The target is synaptosomal-associated protein 25.

Target sequence: MAEDADMRNELEEMQRRADQLADESLESTRRMLQLVEESKDAGIRTLVMLDEQGEQLDRVEEGMNHINQDMKEAEKNLKDLGKCCGLFICPCNKVTNDARENEMDENLEQVSGIIGNLRHMALDMGNEIDTQNRQIDRIMEKADSNKTRIDEANQRATKMLGSG

Starting minibinder sequence: MSSLEEIRELLAEFEAELEAFAEKFARLIEEGNGPDGPERIERHLEDLEEDFAALFERLRRASS

Structure prediction before any mutation:
Amino acid sequence: MAEDADMRNELEEMQRRADQLADESLESTRRMLQLVEESKDAGIRTLVMLDEQGEQLDRVEEGMNHINQDMKEAEKNLKDLGKCCGLFICPCNKVTNDARENEMDENLEQVSGIIGNLRHMALDMGNEIDTQNRQIDRIMEKADSNKTRIDEANQRATKMLGSG
Amino acid sequence: MSSLEEIRELLAEFEAELEAFAEKFARLIEEGNGPDGPERIERHLEDLEEDFAALFERLRRASS
């Protein structure tokens, strides 16, 4: 009688702890999902900003290439945005007997998918940064050439005026 | 019992790893055009994918 009541109390405590652990595990997967979703949103905004910076660099380079040089195509920027969106949906569904396990599994699957999206975004950022760095190098070379031409013109004007 | 506690600990370890990644990713975004930043982030993401696969294997053992 007293031993049966003690056994029930111990079982009740074990069940309460099991529920607590299950709830904490579910909340952990919710926080994981929020972390990767916030990182994904920040990455998307950064890729949009990089596209805008590339368009500005294209306009600067065109201004210096008034004498018919290579042209960058605007369609590349649209293709980069399309690649970012292509990995959003995973069709894998798994149903378990417990609603908490179902949500936890779904959250972990979404986290896995978003980690893959973030990896793809990191590759896109690196490629765009490399492209813009090469473009900046070309712009700097053309600016140096234009400065040399201006300096030579000034030297001729100075010689014509007789200053020495 | 023990299996639930192991699952909770595994998820906490991976959550902490994701938090560390999110901080590094935010710093990459703040630095802008850092030349080595994207490569470090990609390498961290490779490690995360490996750790996630290991997490799934340990979750399978804990639930069987």

All structures and binding outcomes here are computed predictions, not laboratory measurements.

Once F14→V and E19→F are introduced in helix 1, the binder is predicted to become far weaker. In the starting design, the reference for now, F14 lies against target M32 and I115, and E19 against target L35. Valine may leave a hydrophobic gap, but the variant cannot be placed reliably and neither mutation can be singled out. Both are dropped.

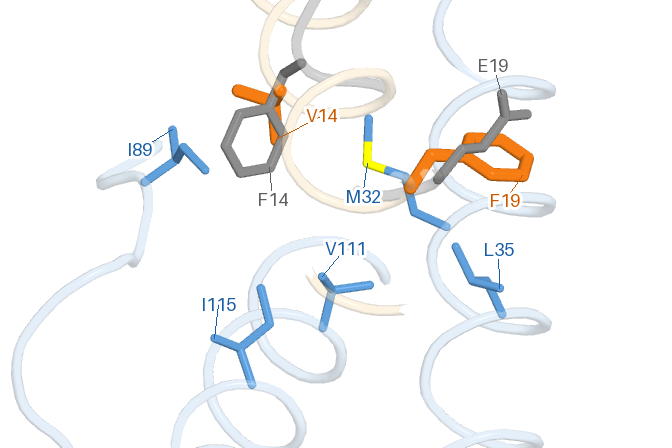
F14→V and E19→F with target M32, L35 and I115, showing old side chains in gray, new ones in orange and target residues in blue. Each close-up shows one of several predicted models, with close polar atoms joined by dashes; a bond that most other predictions lack is treated as absent in the text.

The variant with F21→T and F25→M shows a large loss of predicted affinity and is discarded. Both helix 1 phenylalanines contact target L118, and F25 also reaches target S39, G43 and M125. No dependable complex emerges, perhaps because removing both rings strips away too much hydrophobic surface.

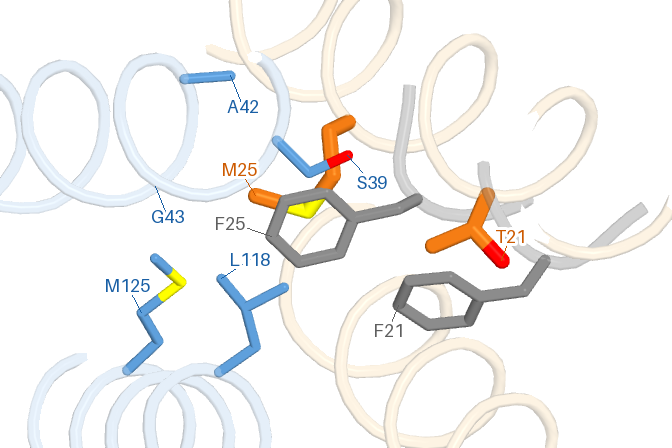
F21→T and F25→M with target S39, G43, L118 and M125.

All told, the variant with A12→R and F21→W is predicted to bind more strongly, and becomes the reference. In helix 1, R12 only grazes target S28, as alanine did, while W21 brushes target S39 and sits more loosely on target L118 than phenylalanine did. Elsewhere, binder R8 gains a hydrogen bond to target S28, and binder L18 and I29 gain packing while L11 and F25 lose some. These contacts do not clearly explain the gain.

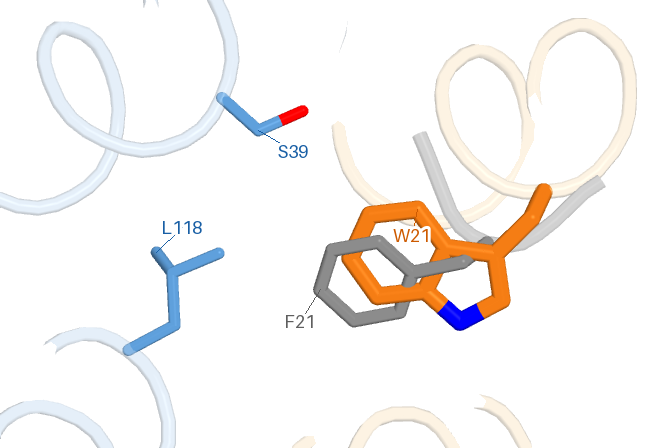
F21→W with target S39 and L118.

With L45→V in helix 2, the binder is modelled as tighter, and this mutation is also carried forward. Leucine contacts target L118 in the reference, whereas valine meets both L118 and R119. Binder E42 also reaches target L123, although binder L11 and E15 leave target M32. The smaller hydrophobic side chain may let helix 2 settle closer.

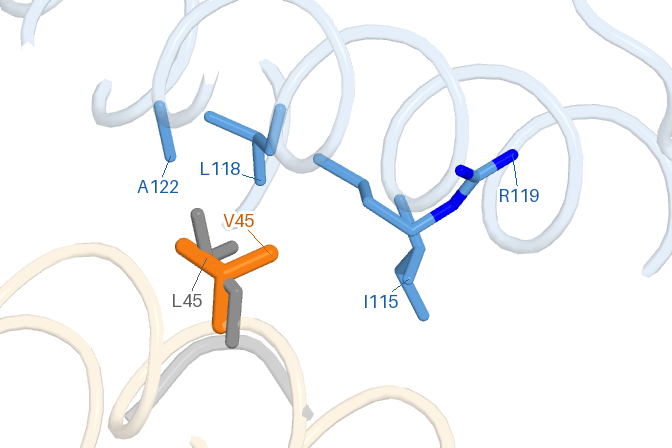
L45→V with target I115, L118, R119 and A122.

The R8→L variant has about the same predicted affinity, so the reference stands. In helix 1, arginine rests on target L21, forms a salt bridge with target E24 and hydrogen-bonds to target S28. Leucine simply lies against target E24 and S25. Renewed contact with target M32 and a backbone hydrogen bond between binder L11 and target S28 may offset the lost polar interactions.

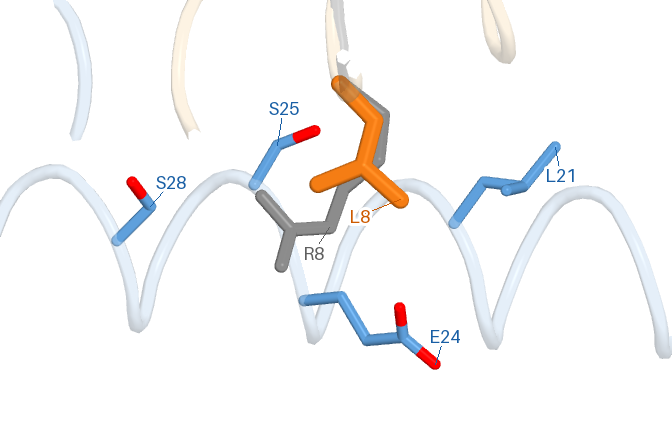
R8→L with target L21, E24, S25 and S28.

Overall, the variant with F14→Y and L55→K is expected to bind much like the reference, and is not kept. Tyrosine preserves the contact with target M32, suggesting that either aromatic ring serves. In helix 2, L55 only skims that methionine, and lysine finds no lasting partner. Nearby, binder F56 picks up target S112 while binder F52 loses target L108 and V111.

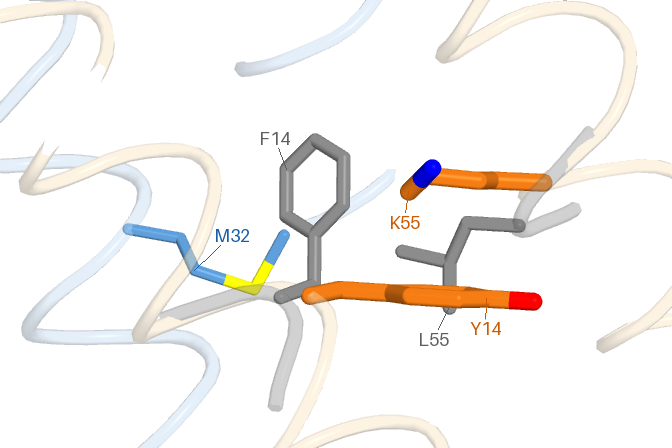
F14→Y and L55→K with target M32.

Once A22→H is introduced in helix 1, predicted binding is neither tighter nor weaker. Alanine hardly reaches target L35 and S39, whereas histidine leans on target L35 and E38 and hydrogen-bonds to target E38 and S39. The new bonds may only repay the cost of taking polar groups out of water. The reference keeps A22.

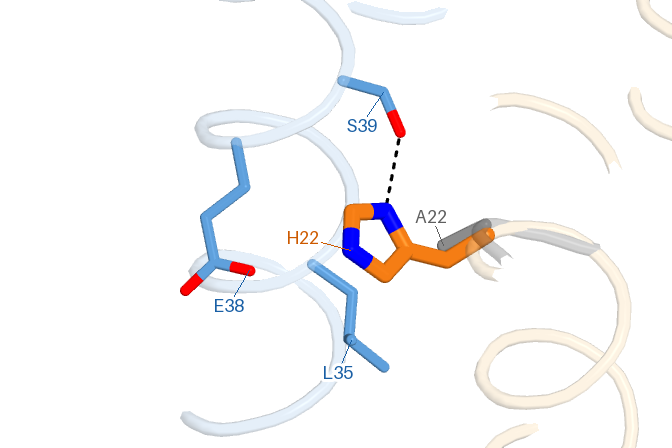
A22→H with target L35, E38 and S39.

Combining W21→F with A22→H gives a loss of predicted affinity, and the reference is unchanged. Either ring at binder position 21 contacts target L118, and H22 hydrogen-bonds to target S39 but not E38. Since A22→H alone is neutral, the loss points to W21→F. The larger tryptophan may bury more surface, though the contacts show little difference.

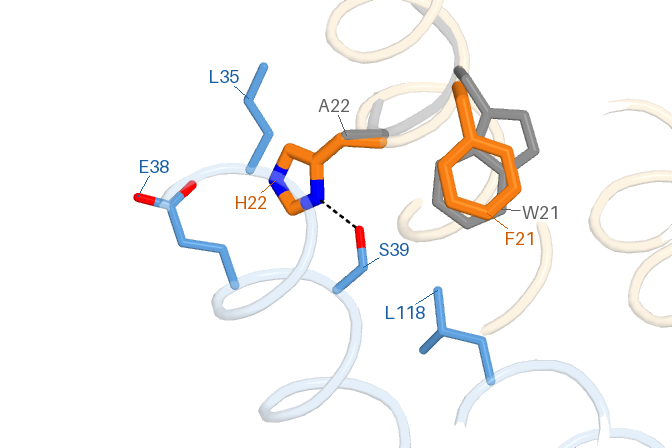
W21→F and A22→H with target L35, E38, S39 and L118.

All told, the variant with E15→R and E49→Y is predicted to bind far more weakly, with no trustworthy placement, and is dropped. Binder E15 hydrogen-bonds to target S28 beside target R31, and E49 in helix 2 contacts target I115 and forms a salt bridge with target R119. Putting a positive charge near one target arginine while removing the other's acidic partner plausibly explains the loss.

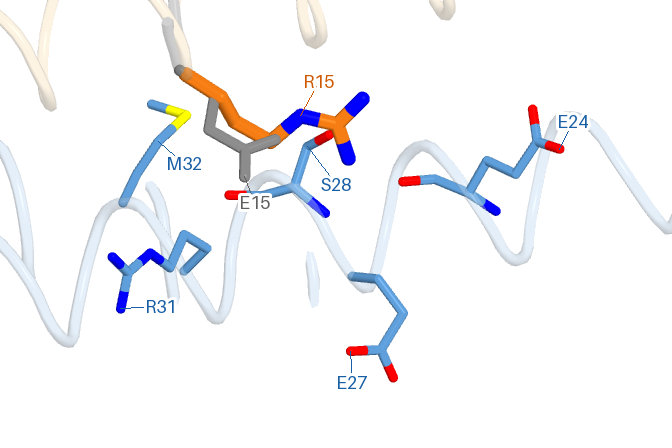
E15→R, overlaid on the reference pose, with target S28, R31 and M32.

With G32→V, the binder is computed to become far weaker, so glycine stays. This residue sits in the loop between the helices and makes only glancing contact with target I129. The variant's position on the target is uncertain. Valine may crowd the site or resist a backbone turn that glycine allows.

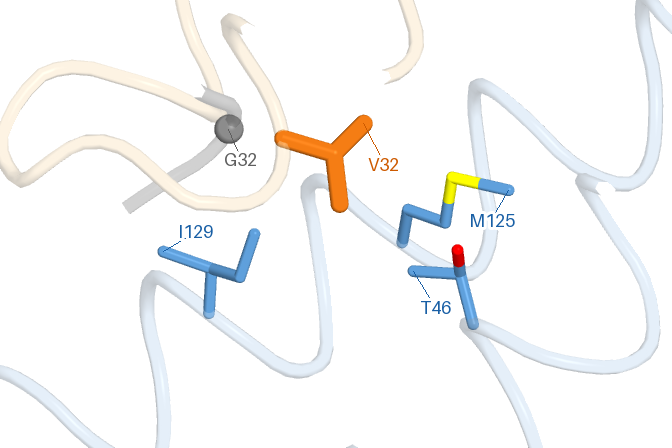
G32→V, overlaid on the reference pose, with target T46, M125 and I129.

The L4→E variant roughly matches the reference in predicted affinity and is not adopted. Near the start of helix 1, leucine contacts target A18, while glutamate contacts target L21. This end of the interface may be exposed enough for the charge to stay in water.

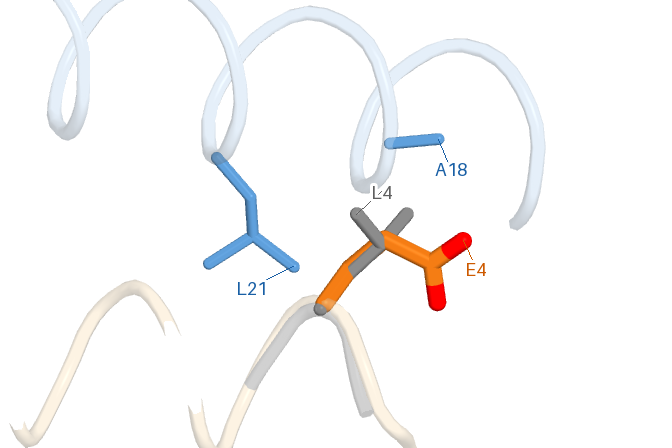
L4→E with target A18 and L21.

Taken together, V45→Y and L48→I are expected to weaken binding greatly, and neither is kept. In helix 2 of the reference, V45 meets target L118 and R119, and L48 meets target I115. The variant yields no reliable pose. A bulky tyrosine may not fit where valine outperforms leucine, but L48→I could also contribute.

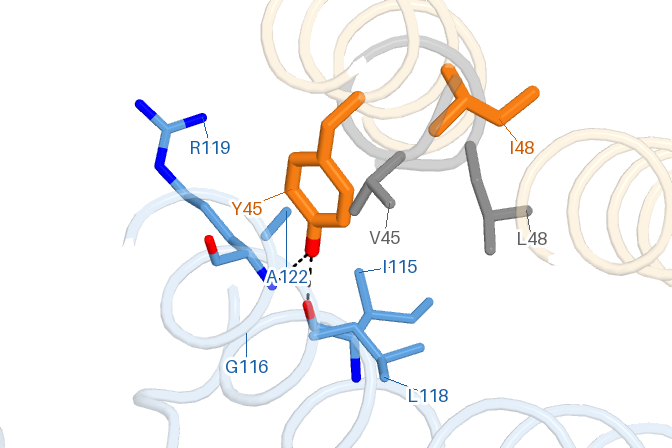
V45→Y and L48→I with target I115, L118 and R119.

Once L18→H and F25→I are introduced in helix 1, predicted binding becomes far weaker, and both are discarded. Binder L18 nestles among target M32, L35 and V36, and F25 covers target S39 and L118. The variant's contacts cannot be read with confidence. A polar histidine in that greasy patch, the missing phenyl ring, or both may be responsible.

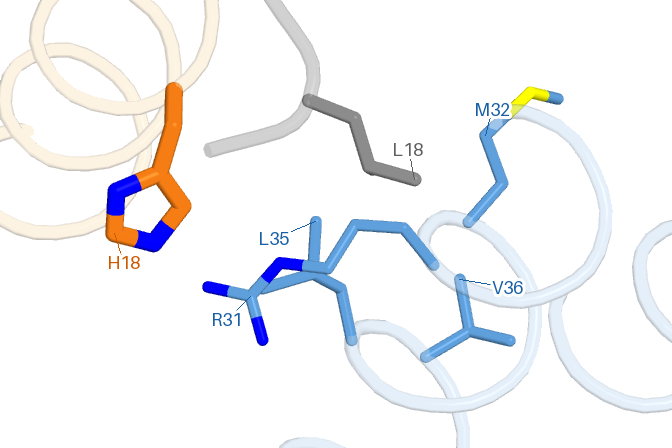
L18→H, overlaid on the reference pose, with target M32, L35 and V36.

The variant with E15→W and E49→W shows a large loss of predicted affinity and no convincing bound arrangement, so the reference stands. The glutamates face target S28 and R31, and target I115 and R119, respectively. Both variants that replace this pair fare badly, suggesting that bulk cannot substitute for negative charge near these arginines, though neither position is tested alone.

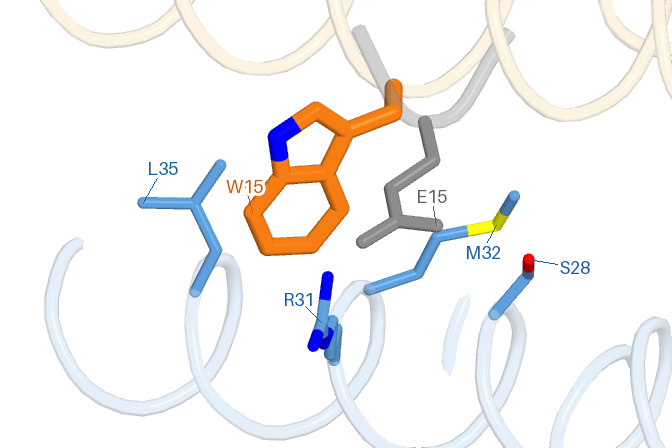
E15→W with target S28, R31, M32 and L35.

On balance, the variant with R12→L and P38→S is predicted to bind no differently, and is set aside. Either residue at binder position 12 scarcely meets target S28. Early in helix 2, proline lies against target G126 and I129, whereas serine keeps the G126 contact and hydrogen-bonds to target D130. This may be an even trade of packing for a polar bond.

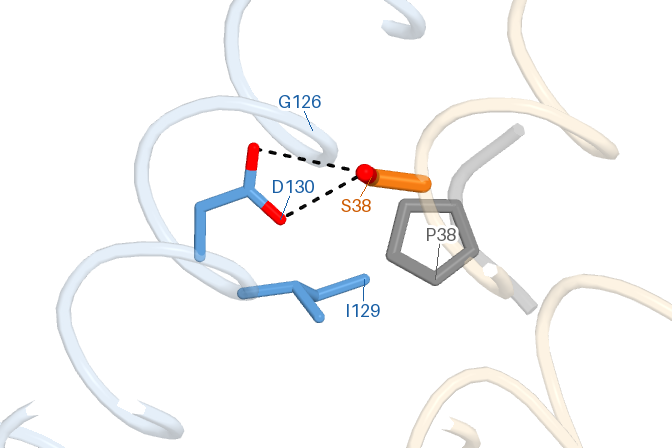
P38→S with target G126, I129 and D130.

With L11→N and N33→R, the binder is predicted to become tighter, and both mutations join the reference. In helix 1, L11 contacts target S25 and T29, while N11 contacts target M32 instead. In the loop, N33 has no steady partner, but the longer arginine hydrogen-bonds to target Q53 and Q132. Bridging these target helices may anchor the loop, although the gain cannot be assigned to either mutation alone.

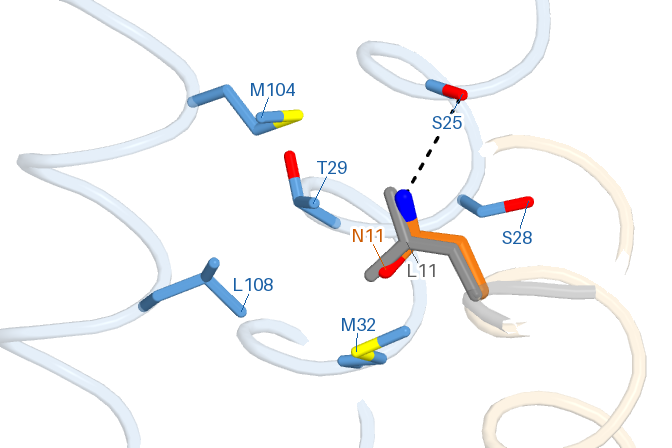
L11→N with target S25, T29 and M32.

The best design overall carries L11→N, A12→R, F21→W, N33→R and L45→V. It is predicted to bind far better than the starting design, and its interface is modelled with confidence.

Final sequence: MSSLEEIRELNREFEAELEAWAEKFARLIEEGRGPDGPERIERHVEDLEEDFAALFERLRRASS

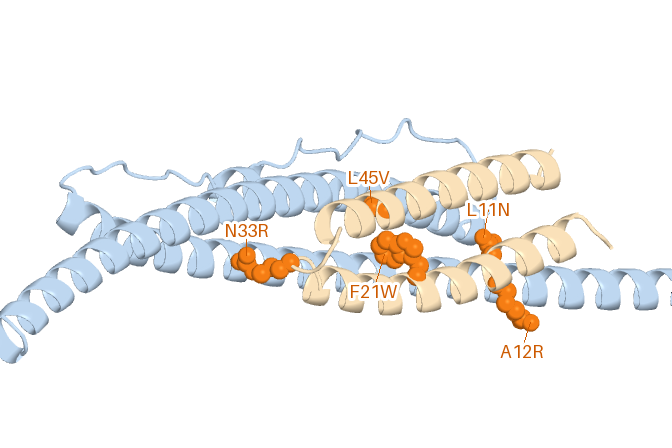
The final complex, with the target in pale blue, the binder in pale orange and side chains that differ from the start as orange spheres.

Against this target, the predictions favor a hydrophobic binder face bordered by polar side chains. In helix 1, that means an aromatic residue at position 14 against target M32, leucine at 18 against target M32, L35 and V36, and tryptophan at 21 and phenylalanine at 25 against target L118. In helix 2, it means a compact valine at 45, with L48 and F52 covering target I115. Around this core, the favored design pairs binder E15 with target R31, and binder E46 and E49 with target R119. It also keeps glycine at 32 and combines asparagine at 11 with an arginine at 33 that reaches target Q53 and Q132.

Binder positions 4, 8, 12, 22, 38 and 55 appear to tolerate the substitutions tried, with no predicted benefit even when hydrogen bonds are added. The predictions disfavor valine at 32. On the evidence of paired mutations, they also disfavor removing the core aromatic rings, placing a polar residue at 18 or a bulky one at 45, and replacing both glutamates at 15 and 49.